An asparagine sits on a strand of this DUF4469 domain-containing protein from Bacteroides, offering hydrogen bonds through both its side chain and its backbone. Around it lie small greasy side chains and scattered charges. A script made mutations in a 69-residue minibinder facing this surface, each time working from the best design so far. Every structure and binding outcome here was computed, and none was measured.

The target: MREAIAKTRVQILGEKTNSMYIAGSEDAATRAGDGSCTPSRNYVLNVRMLKIAGSDPSVGITLTSQSGSLIKLAADMIAVNNPSQLIILLPADLTAGTYELRVTTQYAGGGKALKTPRSMSKLITVGGDEPENPFE

The starting binder: DDDDFDEELIEAYRKLLKYMRRIKNKEQFIDFYRVIIEAYEKGKDDEDEDEEYVKILKRVIELIRRKMR

Here is the predicted structure of the unmutated complex.
């Protein structure tokens, strides 16, 4: 199992870069690491090879609601942008529900930017019960 | 300026200061302060982390501490 997972990850990213992934998260308001988040508060992502970089318009962080509504975070809502950690400020107007938090970047770790942006995403939940996500 | 770090590090510092201006209440500020300290502590021991960026985080922490006194 472990070898198959590692091999699959390498094949996905094997063109020019090391693996990227979101290893974990923390809601700064509650310290929860279960994907719950609080609007208008800080949210911490522990990541690998996921620095936000590049000039492509898709580069950045988006939140997509269950209904498909999309919010792209402004650049100044991203406080820490390192290959190992992202810290952001969540919009104040997020309603209760499940969102896809998607990070899109051209960062490759070796100095040369990727030609095609790549993405990694995580489900996060605003308020209330355990999420039921139609995107799964 | 000969004492100037590279432009990328100056930009990172400017973004952090701009981010601090978005923080409007004491609870958001305390959360931000805690997570910046945690980012610094994680980065200072990581040989792969950009040392100059870690220095910028330290400067932000020091600025916050002076203002809280």
């Amino acid at each position: 199992m472990r070898e198959a997972i590692a091999k699959t990850r390498v094949q996905i990213l094997g063109e020019k870069t090391n693996s990227m992934y979101i290893a974990g998260s923390e809601d700064a308001a509650t310290r929860a690491g279960d994907g719950s988040c609080t609007p208008s508060r800080n949210y911490v992502l522990n990541v690998r090879m996921l620095k936000i970089a590049g000039s492509d318009p898709s580069v950045g962080i988006t939140l997509t609601s269950q209904s498909g509504s999309l919010i792209k975070l402004a650049a100044d809502m991203i406080a820490v942008n390192n290959p190992s950690q992202l810290i952001i400020l969540l919009p104040a107007d997020l309603t209760a529900g499940t969102y896809e938090l998607r990070v899109t970047t051209q960062y490759a770790g070796g100095g040369k930017a990727l030609k095609t942006p790549r993405s990694m995403s995580k489900l996060i939940t605003v308020g209330g019960d355990e999420p039921e996500n139609p995107f799964e | 300026d000969d004492d100037d770090f590279d432009e990328e590090l100056i930009e990172a510092y400017r973004k952090l200061l701009k981010y601090m201006r978005r923080i409007k209440n004491k609870e958001q500020f305390i959360d931000f302060y805690r997570v910046i300290i945690e980012a610094y502590e994680k980065g200072k021991d990581d040989e792969d982390e950009d040392e100059e960026y870690v220095k910028i985080l330290k400067r932000v922490i020091e600025l916050i501490r002076r203002k809280m006194r």

That asparagine is the target's Asn42. In the starting model, the binder's first two helices flanked it, with Tyr19 and the backbone of Phe32 supplying hydrogen bonds.

The first mutant was K18R, in the binder's first helix, where lysine rested against the target's Asp76. Given this mutation, the binder was predicted to bind about the same, so the starting design stayed. The arginine only grazed Asp76, and exchanging one long, positive side chain for another apparently mattered little.

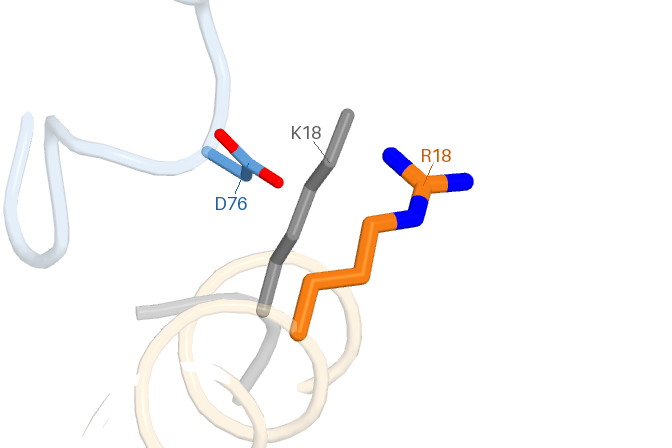
K18R beside the target's Asp76, with the old binder laid onto the new pose, the old side chain in gray, the new one in orange and target residues in blue. In every panel, a dashed line is a polar contact in that particular model; the discussion ignores those that don't recur across predictions.

Next came K18L, F32E and R34T together. Besides the Lys18 contact, these involved two residues in the binder's second helix. Phe32 lay against the target's Ala79, while Arg34 formed a salt bridge with the target's Glu26, hydrogen-bonded to the backbone of Ala28 and pressed against the like-charged Arg31. In predicted binding, the advantage went to the starting design. The mutant had no reliable placement on the target. Putting a charge on a greasy contact and removing a salt bridge could each have hurt, but the effects could not be separated.

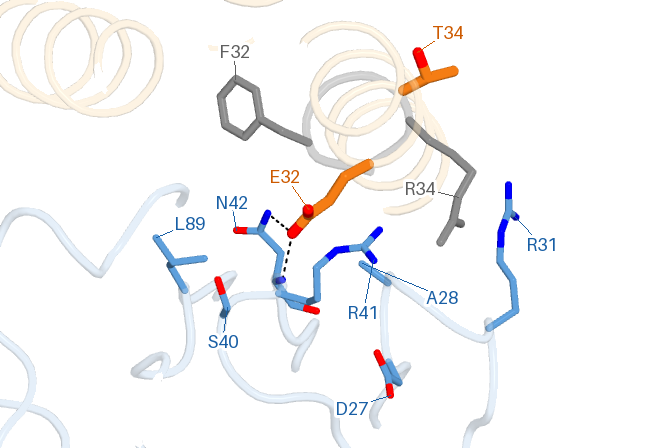
F32E and R34T, with the target's Ala28, Arg31, Arg41 and Asn42.

R34Y changed that same arginine, the partner of the target's Glu26, on its own. The short version: likely worse binding, and the mutation was dropped. Again the model could not settle on a pose. In this design, Arg34 may have been needed to offset the binder's Glu38, which sat uncomfortably near the equally negative Glu26.

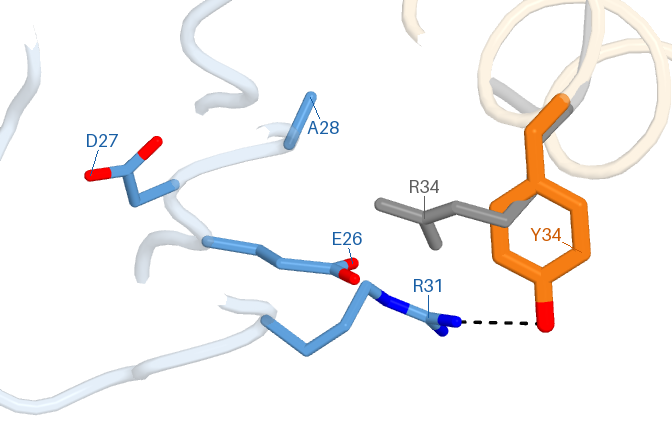
R34Y near the target's Glu26, Ala28 and Arg31.

K42R replaced a lysine farther along the second helix that hydrogen-bonded to the target's Asn46. Its predicted binding resembled that of the starting design, which remained the best. The arginine merely brushed the target's Asn46 and Gln85, suggesting that the original hydrogen bond had contributed little.

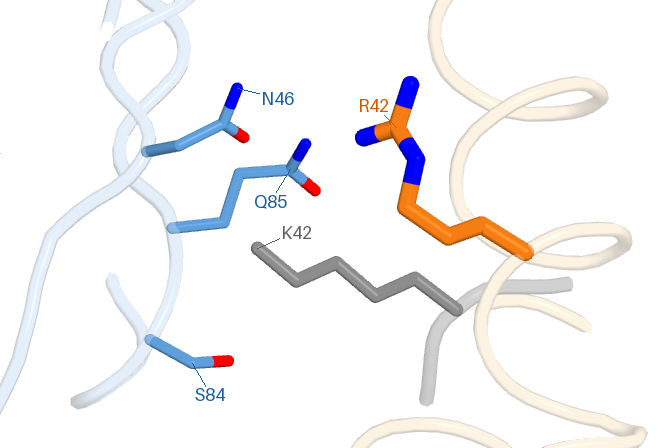
K42R with the target's Asn46, Ser84 and Gln85.

The next mutant paired K15R with E38R. Lys15, in the first helix, had no lasting contact with the target. Glu38, in the second, formed a salt bridge with the target's Arg31 but lay near its Glu26. The modelled interaction gained strength, and this became the best design so far.

Arg15 hydrogen-bonded to the backbone of the target's Ile78 and lay along Ala79, Val80 and Asn81. Arginine suits such a stretch, since its long, flat-tipped side chain can cover a surface while donating hydrogen bonds. Arg38 now bridged to Glu26, at the price of sitting near the positive Arg31. Either mutation, or both, could have produced the gain.

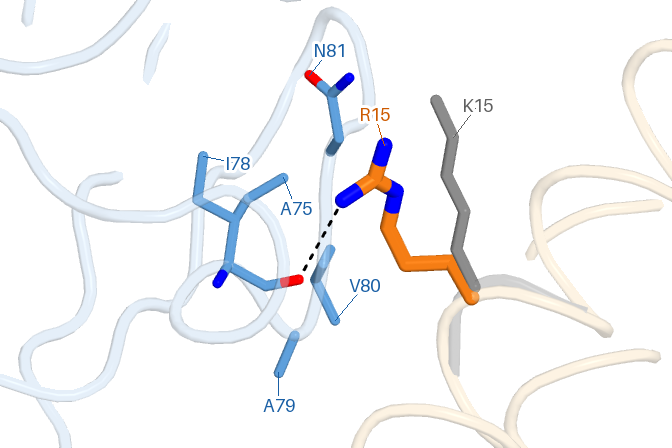
K15R along the target's Ile78, Ala79, Val80 and Asn81, with the old binder laid onto the new pose.

Y19F removed the hydroxyl from a first-helix tyrosine that hydrogen-bonded to the target's Asn42 and leaned on Ala79 and Leu89. With this mutation, the binder was expected to bind worse, and tyrosine stayed. The phenylalanine still touched Ala79 and Leu89, along with Met77, but the hydrogen bond was gone. The pose shifted, and the binder's Arg15 lost some of its packing. A polar group on this ring probably helped hold the helix in position.

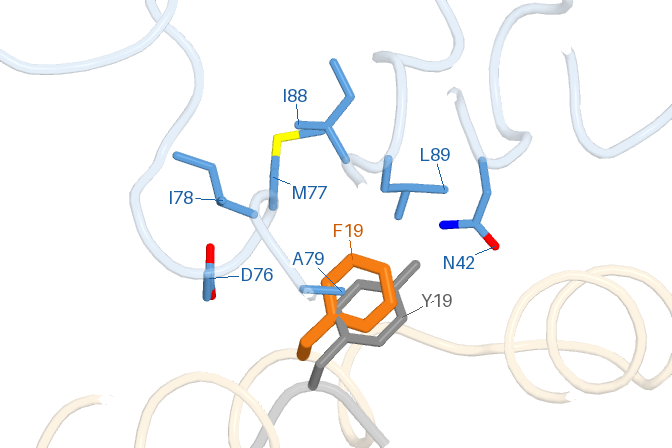
Y19F among the target's Asn42, Met77, Ala79 and Leu89.

L16Y altered a nearby leucine that only skimmed the target's Ala79 and Val80. The computed comparison favored the best design so far, so leucine was retained. The tyrosine found no steady partner, and contacts elsewhere were both gained and lost. They offered no clear explanation.

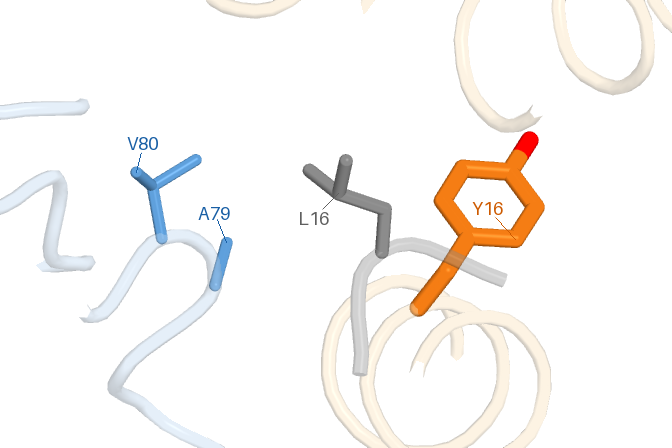
L16Y near the target's Ala79 and Val80.

R38I put a branched, greasy side chain in place of the binder arginine that paired with the target's Glu26 near Arg31. In short, binding was likely much worse, and arginine stayed. No dependable pose emerged. Isoleucine can pair with neither charge, so losing the salt bridge was a plausible cause.

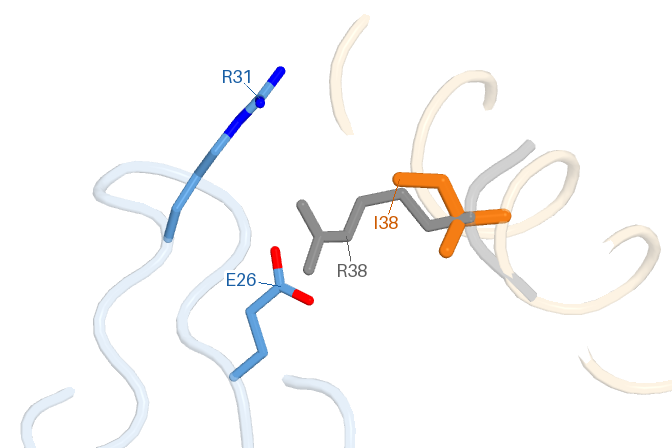
R38I facing the target's Glu26 and Arg31.

Y19V came with E49Q. Tyr19 was the ring bonded to the target's Asn42, and Glu49, in a binder loop, hydrogen-bonded to the target's Ser84. Predicted binding trailed far behind the best design so far, and neither mutation was kept. The model could not place the mutant with confidence. Valine lacks both the reach and the polar tip of tyrosine, making it the likelier culprit, though E49Q was not tested alone.

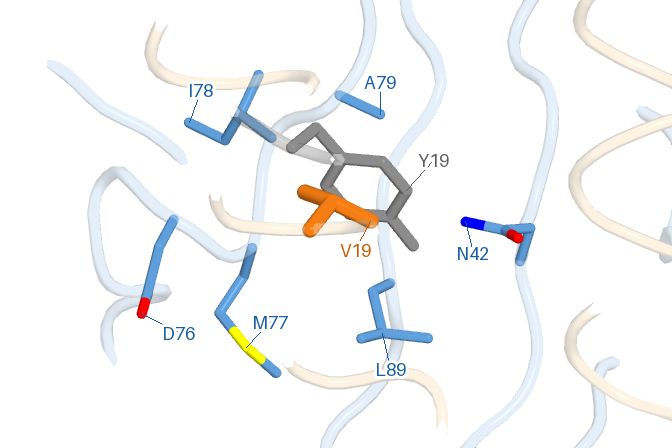
Y19V with the target's Asn42, Ala79 and Leu89.

F5M, F32N and D50E followed. The binder's Phe5 and Asp50 sat in loops without steady target contacts, whereas Phe32 covered the target's Ala79 and bonded to Asn42 through its backbone. The modelled interaction lost a great deal of strength, and all three were discarded. There was no trustworthy pose to inspect. Like the earlier glutamate, asparagine put a polar group where a greasy ring had been, hinting that the ring mattered, although both mutants carried other changes.

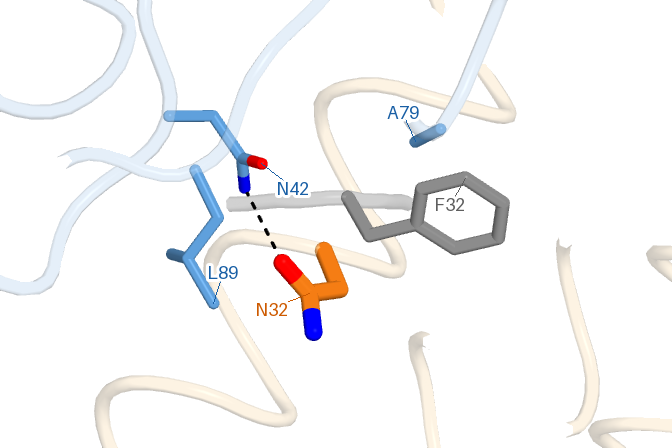
F32N beside the target's Asn42, Ala79 and Leu89.

R22D and D31E involved a salt bridge on each of the two helices. The binder's Arg22 paired with the target's Asp76, and the binder's Asp31 paired with the target's Arg41 while touching Ala28 and Asn42. Given these mutations, the binder was predicted to bind far worse, so both were left behind. Glu31 kept the bridge to Arg41 and added hydrogen bonds to Asn42, but Asp22 lost touch with the target and the pose shifted. Turning the partner of Asp76 negative seemed the more probable cause.

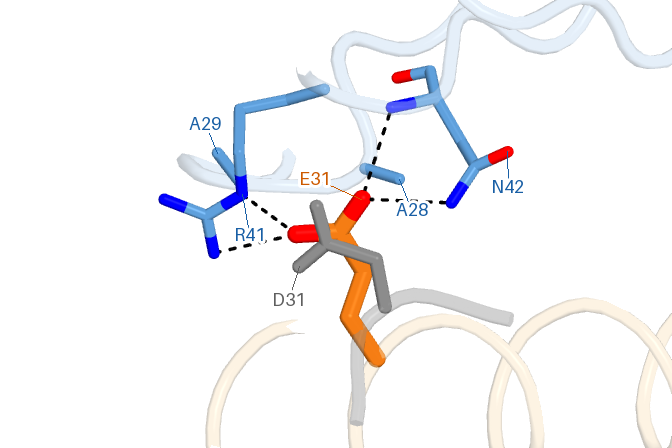
D31E with the target's Ala28, Arg41 and Asn42.

Another mutant combined D4G and F5W, in the binder's opening loop, with Y19F. Of the old residues, only Tyr19 had steady target contacts, including its bond to Asn42. On predicted binding, the best design so far won by a wide margin and stayed. Gly4 and Trp5 made no lasting contacts, and Phe19 again packed without the hydrogen bond. This agreed with the single Y19F mutant, though the contacts did not explain why the drop was larger.

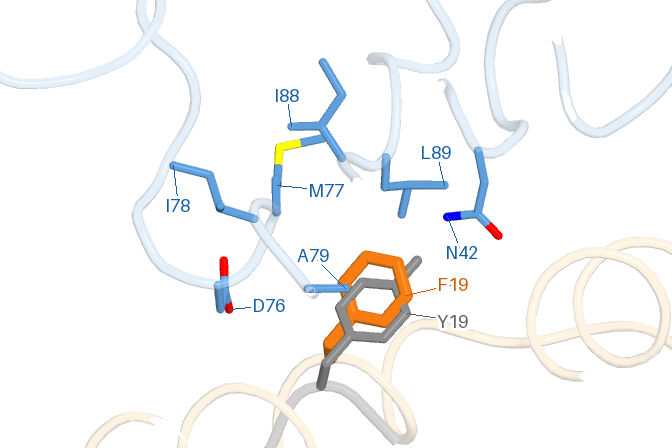
Y19F, from the mutant with D4G and F5W, among the target's Asn42, Met77, Ala79 and Leu89.

A39L enlarged a second-helix alanine that scarcely reached the target's Gln85. The short version: likely better binding, and a new best design so far. The leucine made light contact with the target's Val80, Gln85 and Ile87, and the binder's Asp31 gained a hydrogen bond to the backbone of Asn42. Leucine sits well in helices and may have filled space beside the greasy Val80 and Ile87, though such faint contacts left that explanation tentative.

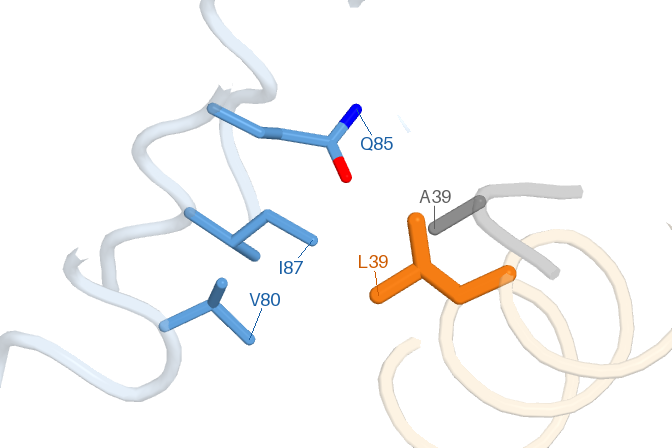
A39L next to the target's Val80, Gln85 and Ile87.

Y19H returned to the binder tyrosine, which now lay against the target's Met77, Ala79 and Leu89 while still bonding to Asn42. Its predicted binding surpassed that of the best design so far, and histidine was carried forward. His19 preserved all those contacts and added a hydrogen bond to the backbone of the target's Asp76. With two nitrogens in a flat ring, histidine can pack and bond in two directions, which probably explained why it suited a spot where phenylalanine had not.

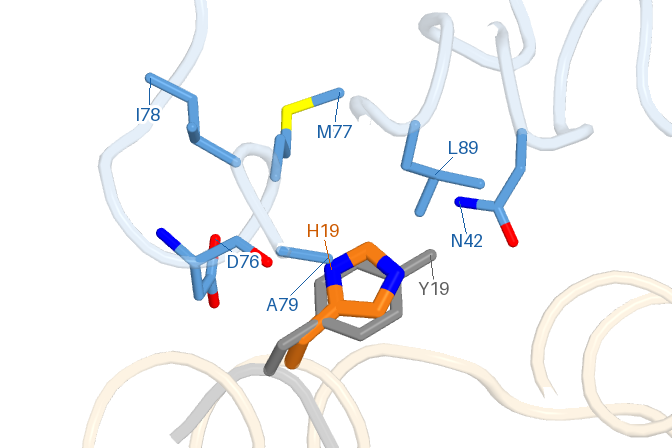
Y19H among the target's Asn42, Asp76, Met77, Ala79 and Leu89.

L16M, Y33R and R34Y arrived together. The binder's Leu16 just grazed the target's Ala79 and Val80, and by this point neither Tyr33 nor Arg34 held a steady target contact. The modelled interaction grew stronger, and all three joined the best design so far. Met16 only brushed Ala79, and Arg33 had no regular partner on the target. Tyr34 hydrogen-bonded to the target's Glu26 and lay against Glu26, Ala28 and Arg31, while the binder's Arg38 was no longer close to Arg31.

Tyr34 was the most visible contributor, but the credit could not be assigned to it alone. R34Y had lowered predicted binding in the starting design, where it removed the salt bridge to Glu26. Now that Arg38 supplied that bridge, position 34 may have been free to take a neutral ring.

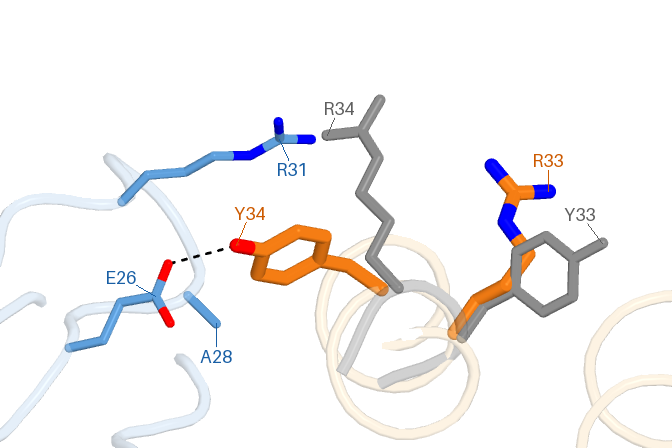
R34Y and Y33R, with the target's Glu26, Ala28 and Arg31.

V35L lengthened a second-helix valine nestled against the target's Val44 and Ile87. With leucine there, the binder was expected to bind much as before, and valine stayed. Leu35 kept both contacts and also reached the target's Asn42, but the binder's Phe32 and Tyr34 lost their hydrogen bonds to the target. The extra packing and the lost bonds may have cancelled out.

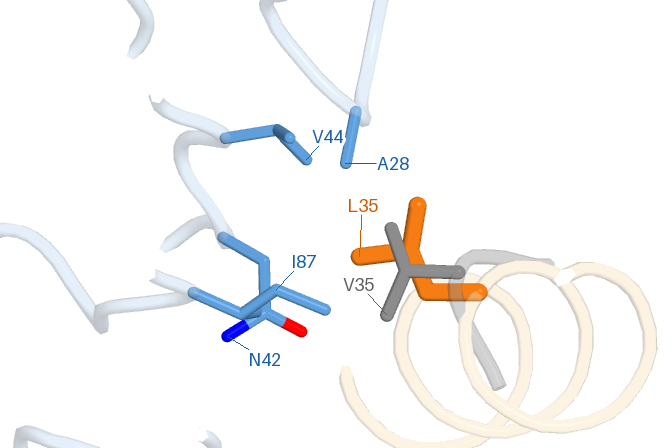
V35L against the target's Asn42, Val44 and Ile87.

D3E, I30E and R59M changed the binder's opening loop, second helix and third helix, all at residues without steady target contacts. The predicted result was a tie, and none was adopted. The replacements also stayed clear of the target, which probably explained the lack of effect.

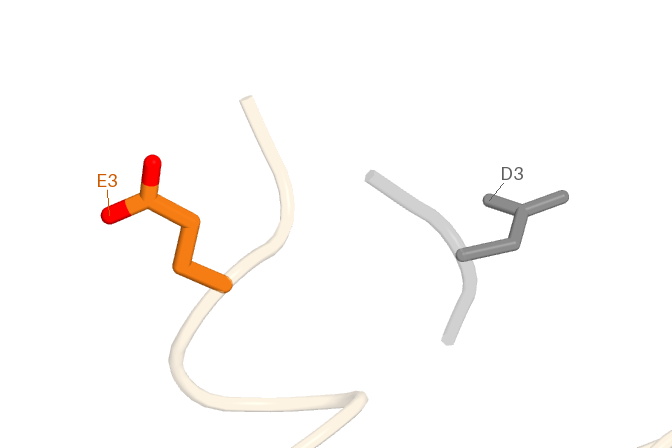
D3E, with the old binder laid onto the new pose and no target residue close enough to draw.

E11A trimmed a first-helix glutamate that had no regular partner on the target. In brief, binding was likely unchanged, and glutamate remained. Alanine made no contact either, so this charge seemed to matter little to the interface.

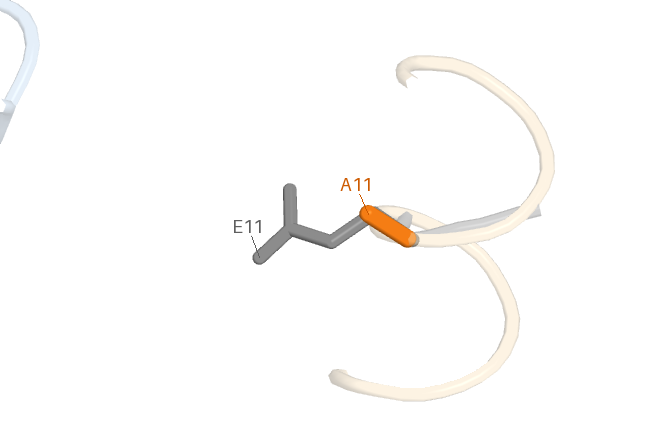
E11A, with no target residue near enough to draw.

N25T swapped an asparagine in the loop between the binder's first two helices, also out of steady contact with the target. Computed binding resembled that of the best design so far, which stood. The threonine remained off the interface. The binder's Glu8 gained a salt bridge to the target's Lys51 while its Glu27 lost one to Arg41, perhaps an even trade.

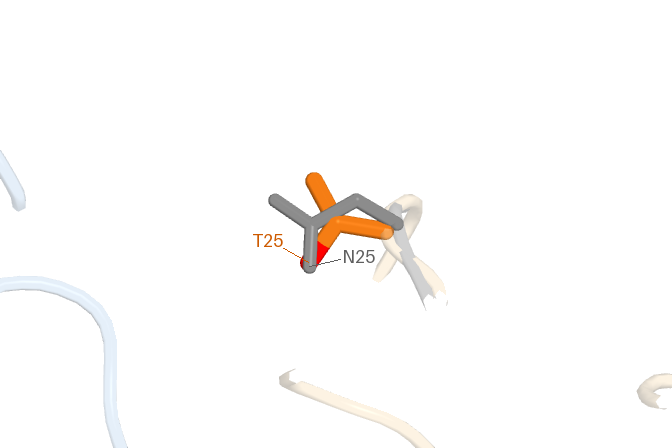
N25T, with no target residue within drawing range.

The best design overall carried K15R, L16M, Y19H, Y33R, R34Y, E38R and A39L. It was predicted to bind far better than the starting design, with a confidently modelled interface.

Its sequence: DDDDFDEELIEAYRRMLKHMRRIKNKEQFIDFRYVIIRLYEKGKDDEDEDEEYVKILKRVIELIRRKMR

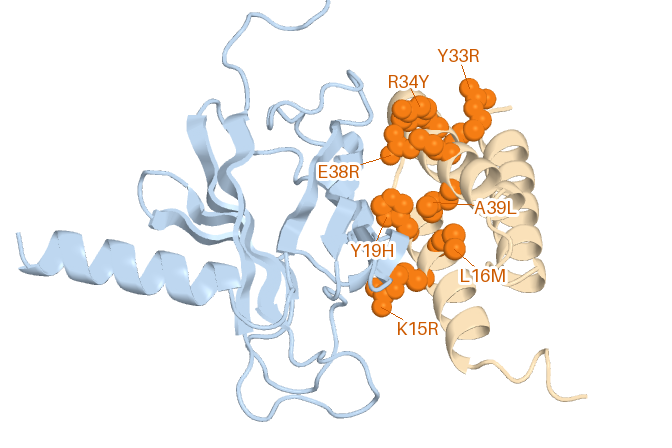
The whole final complex, with the target in pale blue, the binder in pale orange and side chains that differ from the start as orange spheres.

The predictions favored a binder that covered this target's greasy patches and met the polar groups between them. At binder position 19, that meant a ring able to hydrogen-bond to the target's Asn42, with histidine preferred over tyrosine. Around it, the favored design used Phe32 against the target's Ala79, Val35 against Val44 and Ile87, and Leu39 against Val80 and Ile87. Leucine served about equally at position 35. The binder's Arg15 lay along the target from Ile78 to Asn81, and its Gln28 hydrogen-bonded to Ser40.

The favored charges were arginine at binder position 22 for the target's Asp76, arginine at 38 for Glu26, and acidic residues at 27 and 31 for Arg41. Tyrosine at 34 appeared in a better design only with Arg38 already present. The predictions argued against a purely greasy side chain at 19, isoleucine at 38 and tyrosine at 16. Less directly, since other mutations came along, they also disfavored a polar residue at 32 and a negative one at 22. Conservative swaps at 18 and 42, and mutants changed only away from the interface, made little predicted difference.